# Varying a nanobody against a ribosomal subunit interface protein

The target is the ribosomal subunit interface protein from Bacteroidota.

Target sequence: MKIQFNTDKNIEGHERLETYFTAELEKSLARFEDKITRFEVHLGDENSAKSGVDDKRCVIEARPAGLQPIAVTAHADSIEKAFFLAADKIKSAMTTVFEKQKAH

Starting nanobody, numbered sequentially along the chain: EVQLVESGGGVVQPGGSLRLSCAASGFTIRHEAMEWVRQAPGKGPEWVSSIFAREGGILYADSVKGRFTISRDNSKNTLYLQMNSLRPEDTALYYCARGLVLDLSAIFEGGYYSSQGTLVTVSS

Predicted structure:
């Protein structure tokens, strides 16, 4: 499964995040491996001086072979929460797209 | 108000052990990823270890694998770093951080890090 991992800044420290989140995404989305050319994951901080705001963002884009890309966005008060919310969203979106194709 | 207070640093000889503590207030560490980051004199910040909110999510830098152990005690709202088999190159100021650090170069510029750190000196 090909996963492209990006952050708001191109920094050396993101390799640990890529390693962990790639492994988690592979587990969650394994059943789609043969249908998706790649996933793109973007993690970011919306930046806020205000506490209590859901200012962390995760975008996951799936690129199905022969179909339009599917993208989801999640916000949370931490990077880990934003990632897993987005992972759940992309899983649901892909399930819907591919189940509709099978039914029709 | 979020606060992180590190303690447990000191001077040890090579091969020695220390346990660092990071007392958290203003949030519950049980629901957060937490990290240890260190900065040796004259060098940039280096990520050391992460513990994720999800069970079993623990990572270590290659330079510390097998020697350091990250853990937390949710009842004390405290993060720990057990450091064994210490080497002179482990000499650094150690910081705990709330959340996953996206930009290590900005470690000292935000609400993700304590303001003080705890100094570990390993010298023969």
């Amino acid at each position: 499964m090909k996963i492209q991992f990006n952050t708001d800044k191109n920094i050396e420290g993101h390799e640990r995040l890529e390693t962990y989140f790639t492994a988690e995404l592979e587990k969650s989305l394994a059943r789609f491996e043969d249908k998706i050319t790649r996933f793109e994951v973007h993690l970011g901080d919306e930046n806020s001086a205000k506490s209590g705001v859901d200012d962390k963002r995760c975008v996951i884009e799936a690129r199905p072979a022969g179909l339009q890309p599917i993208a989801v966005t999640a916000h949370a008060d931490s990077i880990e929460k934003a990632f897993f919310l987005a992972a759940d969203k992309i899983k649901s979106a892909m399930t819907t797209v591919f189940e509709k194709q099978k039914a029709h | 108000e979020v606060q992180l207070v590190e303690s447990g640093g000191g001077v040890v000889q090579p091969g020695g052990s220390l346990r660092l503590s990071c007392a958290a207030s203003g949030f519950t560490i049980r629901h957060e990823a937490m990290e240890w980051v260190r900065q040796a004199p004259g060098k940039g910040p280096e990520w050391v270890s992460s513990i994720f909110a999800r069970e079993g999510g623990i990572l270590y830098a290659d330079s510390v694998k097998g020697r350091f152990t990250i853990s937390r005690d949710n009842s004390k709202n405290t993060l720990y770093l057990q450091m064994n088999s210490l080497r002179p190159e482990d000499t650094a100021l150690y910081y705990c951080a709330r959340g996953l650090v996206l930009d290590l170069s900005a470690i000292f510029e935000g609400g993700y890090y304590s303001s003080q750190g705890t100094l570990v000196t390993v010298s023969s």

All structures and outcomes here are computed predictions, with no experimental test behind them.

## Round 1: V101E

Problem: The binder's V101 makes a backbone hydrogen bond to target R16. Would V101E strengthen the binder's grip?

Solution: No, predicted binding stays roughly where it was, so the starting nanobody remains the working design. Glutamate keeps the backbone bond but forms no salt bridge with the arginine, so its charge appears to add little.

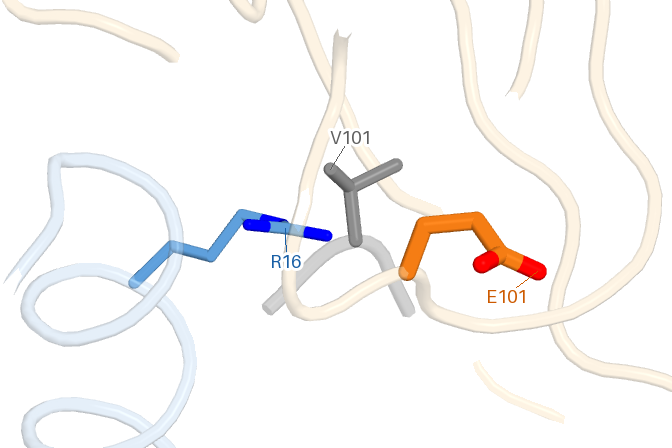
V101E beside target R16, with the old side chain in gray, the new one in orange and the target in blue. Throughout, dashed lines are the polar contacts of just the one model drawn; a bond that most other predictions lack is treated as absent in the text.

## Round 2: E55T

Problem: The binder's E55 has no consistent contact with the target. Claim: the E55T variant and the working design bind about equally. True or false?

Solution: False; the variant is predicted to bind better, and E55T is kept. Threonine hydrogen-bonds to target Y20 and rests against target E24. A short, neutral side chain probably suits that acidic neighbor better than another negative charge. Binder L59 and L102 also gain contacts.

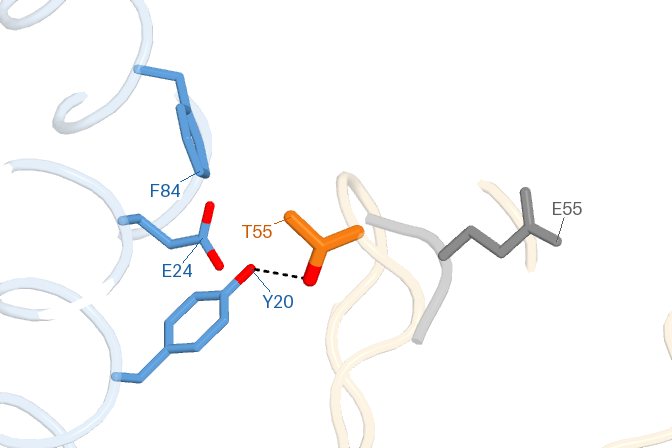
E55T with target Y20, E24 and F84.

## Round 3: L59F

Problem: The binder's L59 lies against target R16, T19 and Y20. Does L59F strengthen or weaken the complex?

Solution: Neither, in the prediction, so leucine stays. Phenylalanine meets the same helix residues, while other contacts shift in both directions. The larger ring seems to find nothing more to hold.

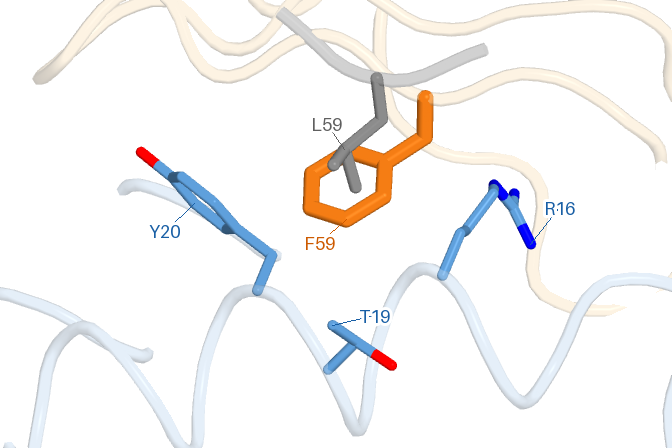
L59F with target R16, T19 and Y20.

## Round 4: T55M

Problem: The binder's T55 hydrogen-bonds to target Y20 and touches target E24. Suppose T55M were present. Would the nanobody become a poorer binder?

Solution: Yes, it is expected to be poorer, so threonine stays. Methionine only grazes both residues, and binder L59 loses touch with target T19. Together with the glutamate result, this suggests that the site rewards a compact side chain with a hydroxyl.

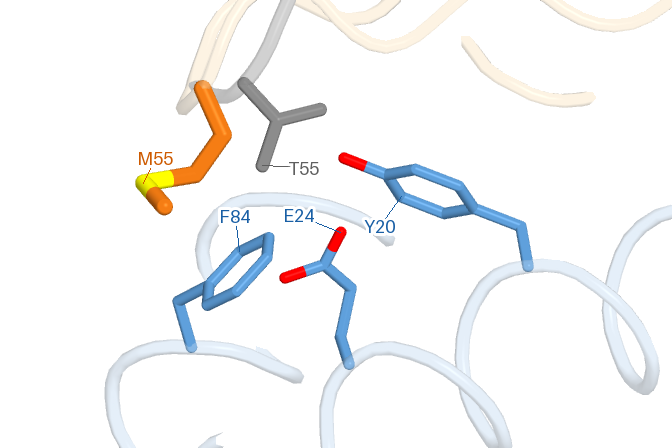
T55M with target Y20, E24 and F84.

## Round 5: R54M

Problem: The binder's R54 makes a backbone hydrogen bond to target E80 and leans on target F84. Claim: R54M gives a better binder than the working design. Agree or disagree?

Solution: Disagree; modelled binding is about equal, and arginine is retained. Methionine preserves the bond and sits against both residues. The backbone and a long side chain likely matter more here than positive charge.

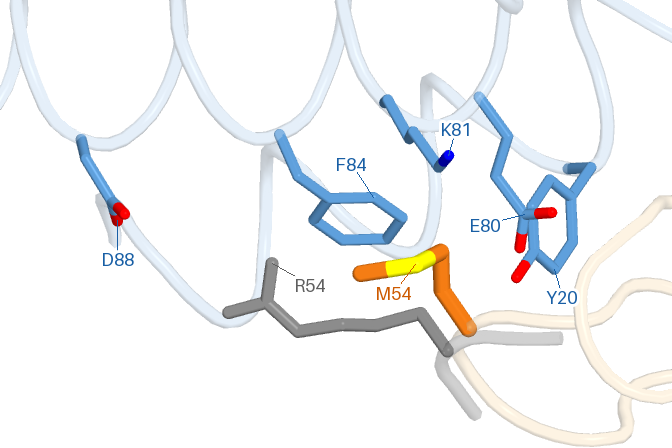
R54M among target residues including E80 and F84.

## Round 6: G57T

Problem: The binder's G57 makes no lasting contact with the target. Would G57T strengthen the grip?

Solution: Yes, it strengthens predicted binding and joins the working design. Threonine settles against target Y20, although binder L59 loses its own contact there. Glycine has no side chain, so the gain plausibly comes from giving the tyrosine ring a new surface to rest on.

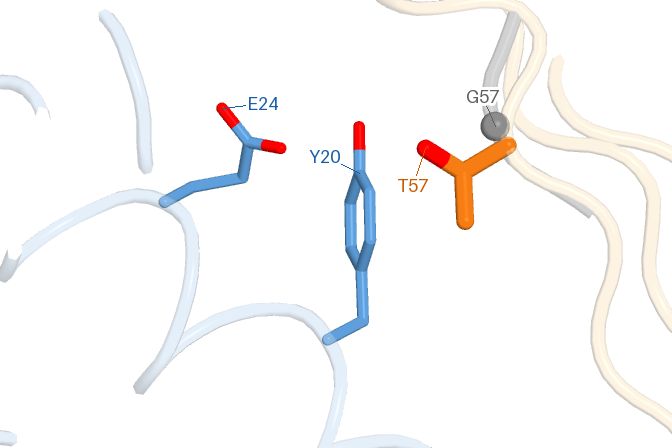
G57T with target Y20 and E24.

## Round 7: L59S

Problem: The binder's L59 now touches target R16 and T19. Claim: the L59S variant and the working design bind about equally. True or false?

Solution: True, as computed, and the working design is unchanged. Serine only brushes target R16. Elsewhere, binder R98 gains a salt bridge with target D77, while binder E46 nears the like-charged target E12. With both serine and phenylalanine tolerated, position 59 seems to contribute little.

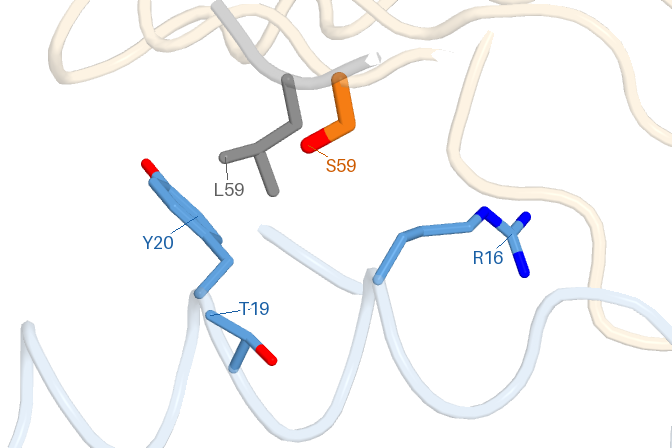
L59S with target R16, T19 and Y20.

## Round 8: L102N

Problem: The binder's L102 nestles among target I11, G44, D45 and I79. Does L102N strengthen or weaken the complex?

Solution: It weakens the modelled complex, so leucine stays. Asparagine holds on to target I79 alone. It is close to leucine in size, but its polar amide is probably a poor match for a patch flanked by isoleucines.

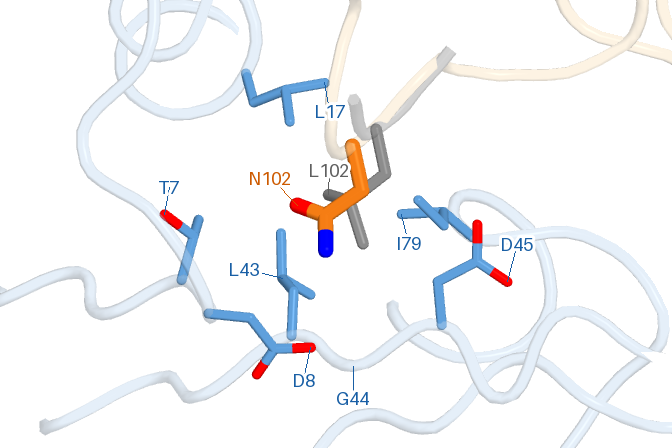
L102N among target residues including G44, D45 and I79.

## Round 9: T57V+G111R

Problem: The binder's T57 rests on target Y20, while binder G111 has no stable partner on the target. Suppose T57V+G111R were present. Would this be a poorer binder?

Solution: No, it is predicted to be about as good as before, and neither substitution is kept. Valine maintains the tyrosine contact, and arginine just skims target N47. Valine resembles threonine without the hydroxyl, hinting that position 57 works through packing, though the paired change leaves that uncertain.

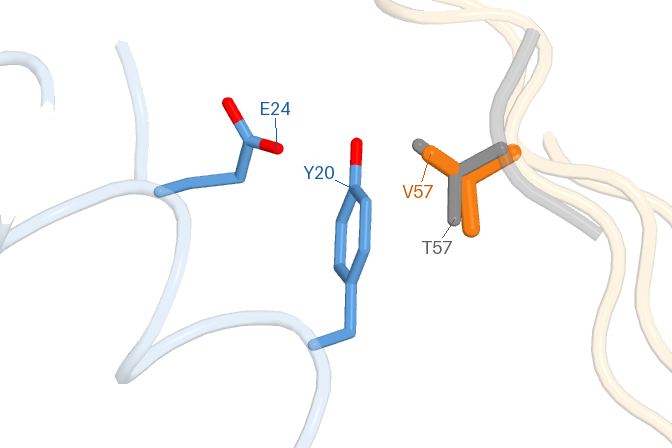
T57V with target Y20 and E24.

## Round 10: V101P+E109K

Problem: The binder's V101 has its backbone hydrogen bond to target R16, and binder E109 makes no regular target contact. Claim: V101P+E109K gives a better binder. Agree or disagree?

Solution: Agree; computed binding improves, and both substitutions carry forward. Proline keeps the backbone bond, and lysine finds no lasting partner. Binder L104 gains a backbone-to-backbone hydrogen bond with target E12, which binder P45 now touches too, and binder E35 presses against target R16. Proline may steady the binding loop, and lysine may ease repulsion from acidic target residues, but neither can be credited alone.

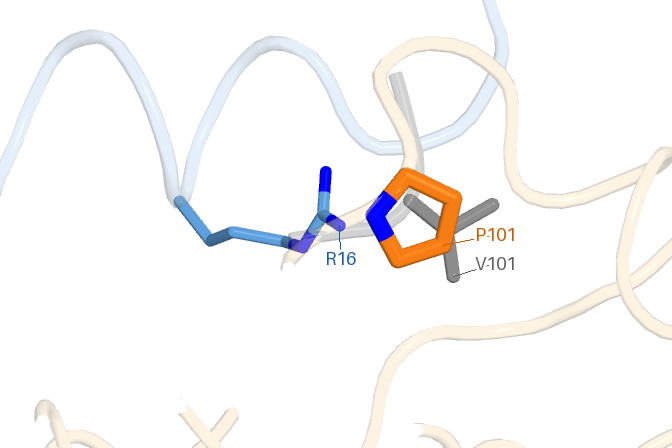
V101P beside target R16.

## Round 11: R54K

Problem: The binder's R54 lies against target E80 and F84, with a backbone hydrogen bond to the former. Would R54K strengthen the grip?

Solution: No, expected binding hardly moves, so arginine stays. Lysine reproduces the same contacts. As with methionine, a long, flexible side chain appears to be enough.

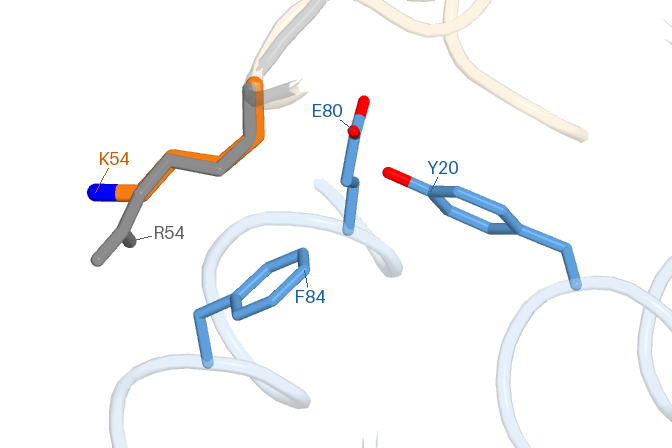
R54K with target Y20, E80 and F84.

## Round 12: E35W+L102N

Problem: The binder's E35 forms a salt bridge with target R16, and binder L102 contacts target I11, L43, G44 and I79. Claim: E35W+L102N and the working design bind about equally. True or false?

Solution: False; the variant is predicted to bind far worse and is set aside. It cannot be placed reliably on the target, so its contacts are unknown. L102N was already unfavorable alone, and trading a salt bridge for a bulky tryptophan plausibly adds to the damage, though E35W is not tested separately.

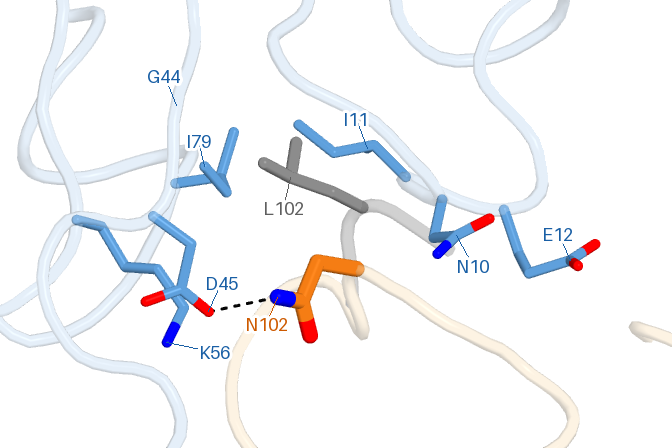
L102N among target residues including I11, G44 and I79.

## Round 13: F52L

Problem: The binder's F52 sits against target Y20 and E80. Does F52L strengthen or weaken the complex?

Solution: It greatly weakens the predicted complex, so phenylalanine stays. Leucine still reaches both residues, but binder P45, R54 and L59 lose packing against target E12, E80 and T19, respectively. The flat ring may help seat the wider interface; the local contacts alone do not explain so large a drop.

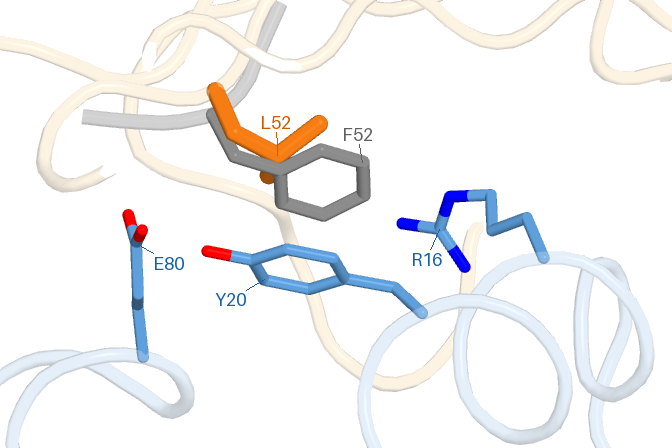
F52L with target R16, Y20 and E80.

## Round 14: F52W

Problem: Suppose F52W replaced the binder's phenylalanine where it meets target Y20 and E80. Would the nanobody become a poorer binder?

Solution: Yes, a far poorer one as modelled, and the substitution is dropped. Tryptophan keeps both contacts and adds target L17 and F21. However, binder L100, E35 and P45 lose packing against target F21, R16 and E12, respectively. The larger ring probably crowds the interface, so touching more residues need not mean a better fit.

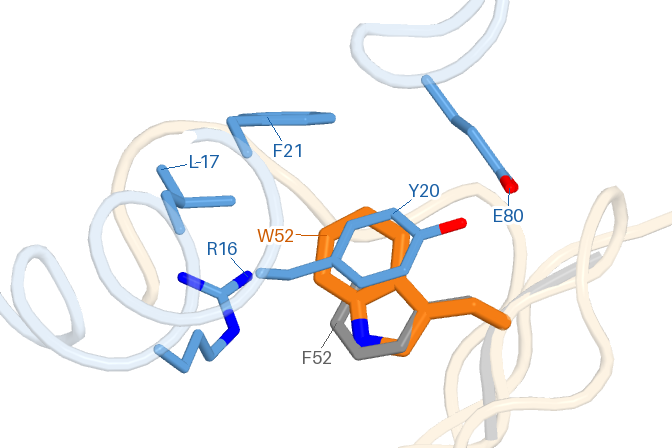
F52W with target R16, L17, Y20, F21 and E80.

## Round 15: T57W

Problem: The binder's T57 touches target Y20. Claim: the T57W variant binds better than the working design. Agree or disagree?

Solution: Disagree; predicted binding is about equal, so threonine remains. Tryptophan covers target Y20 and extends to target A23, while binder F52 loses target E80. There seems to be room for bulk here, but no net reward.

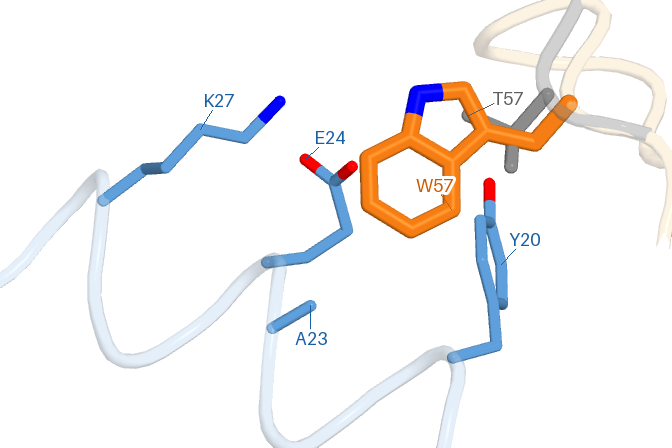
T57W with target Y20, A23, E24 and K27.

## Round 16: R54M+L100D

Problem: The binder's R54 contacts target E80 and F84, and binder L100 fits against target L17, F21, I79 and E80. Would R54M+L100D strengthen the grip?

Solution: No, computed binding stays roughly level, and neither substitution is adopted. Methionine keeps arginine's contacts. Aspartate gives up target L17 and F21 and sits near the like charge of target E80, but hydrogen-bonds to that residue's backbone. This bond may offset the losses, helped by binder F52 reaching target L17 and binder T55 reaching target F84.

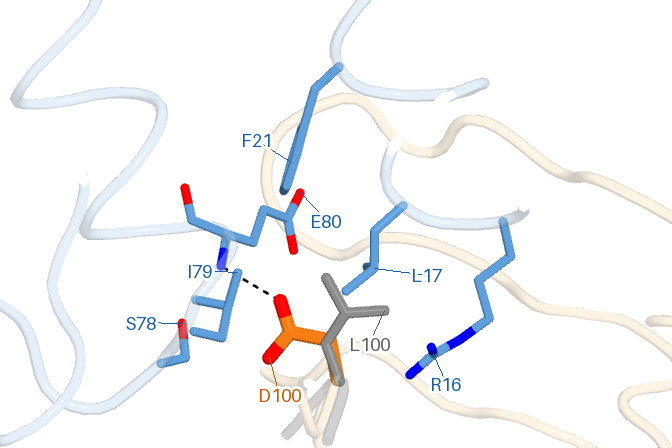
L100D among target residues including L17, F21, I79 and E80.

## What this target wants

The best design of the series carries E55T+G57T+V101P+E109K. It is predicted to bind far better than the start, with moderate confidence in the modelled interface.

Final sequence: EVQLVESGGGVVQPGGSLRLSCAASGFTIRHEAMEWVRQAPGKGPEWVSSIFARTGTILYADSVKGRFTISRDNSKNTLYLQMNSLRPEDTALYYCARGLPLDLSAIFKGGYYSSQGTLVTVSS

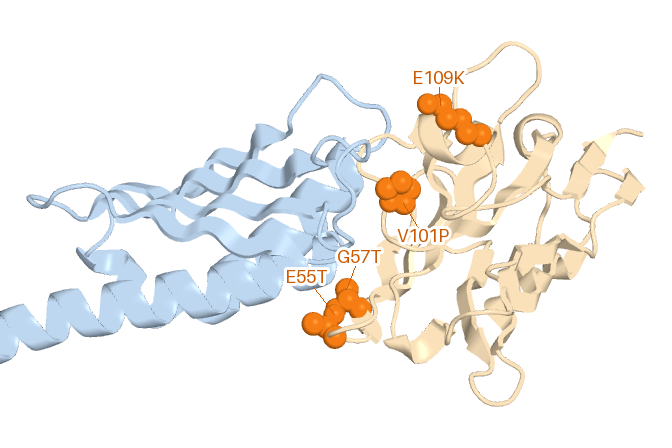
The final complex, with the target in pale blue, the binder in pale orange and side chains that differ from the start as orange spheres.

The predictions favor a binder that covers the target's helical surface around R16, Y20 and E80 and reaches its I11–G13 loop. On the binder, they favor phenylalanine at 52 and hydrophobic leucine at 102. Around target Y20, they prefer a small hydrogen-bonding threonine at binder position 55 and a side chain to pack with at 57. P101 and K109 are favored as a pair, and the salt bridge from binder E35 to target R16 looks worth preserving.

Binder positions 54 and 59 accept each replacement tried, and 100 accepts aspartate, at least alongside R54M. The predictions argue against shrinking F52 to leucine or enlarging it to tryptophan, long side chains at 55, glycine at 57, and polar asparagine at 102, especially together with tryptophan at 35.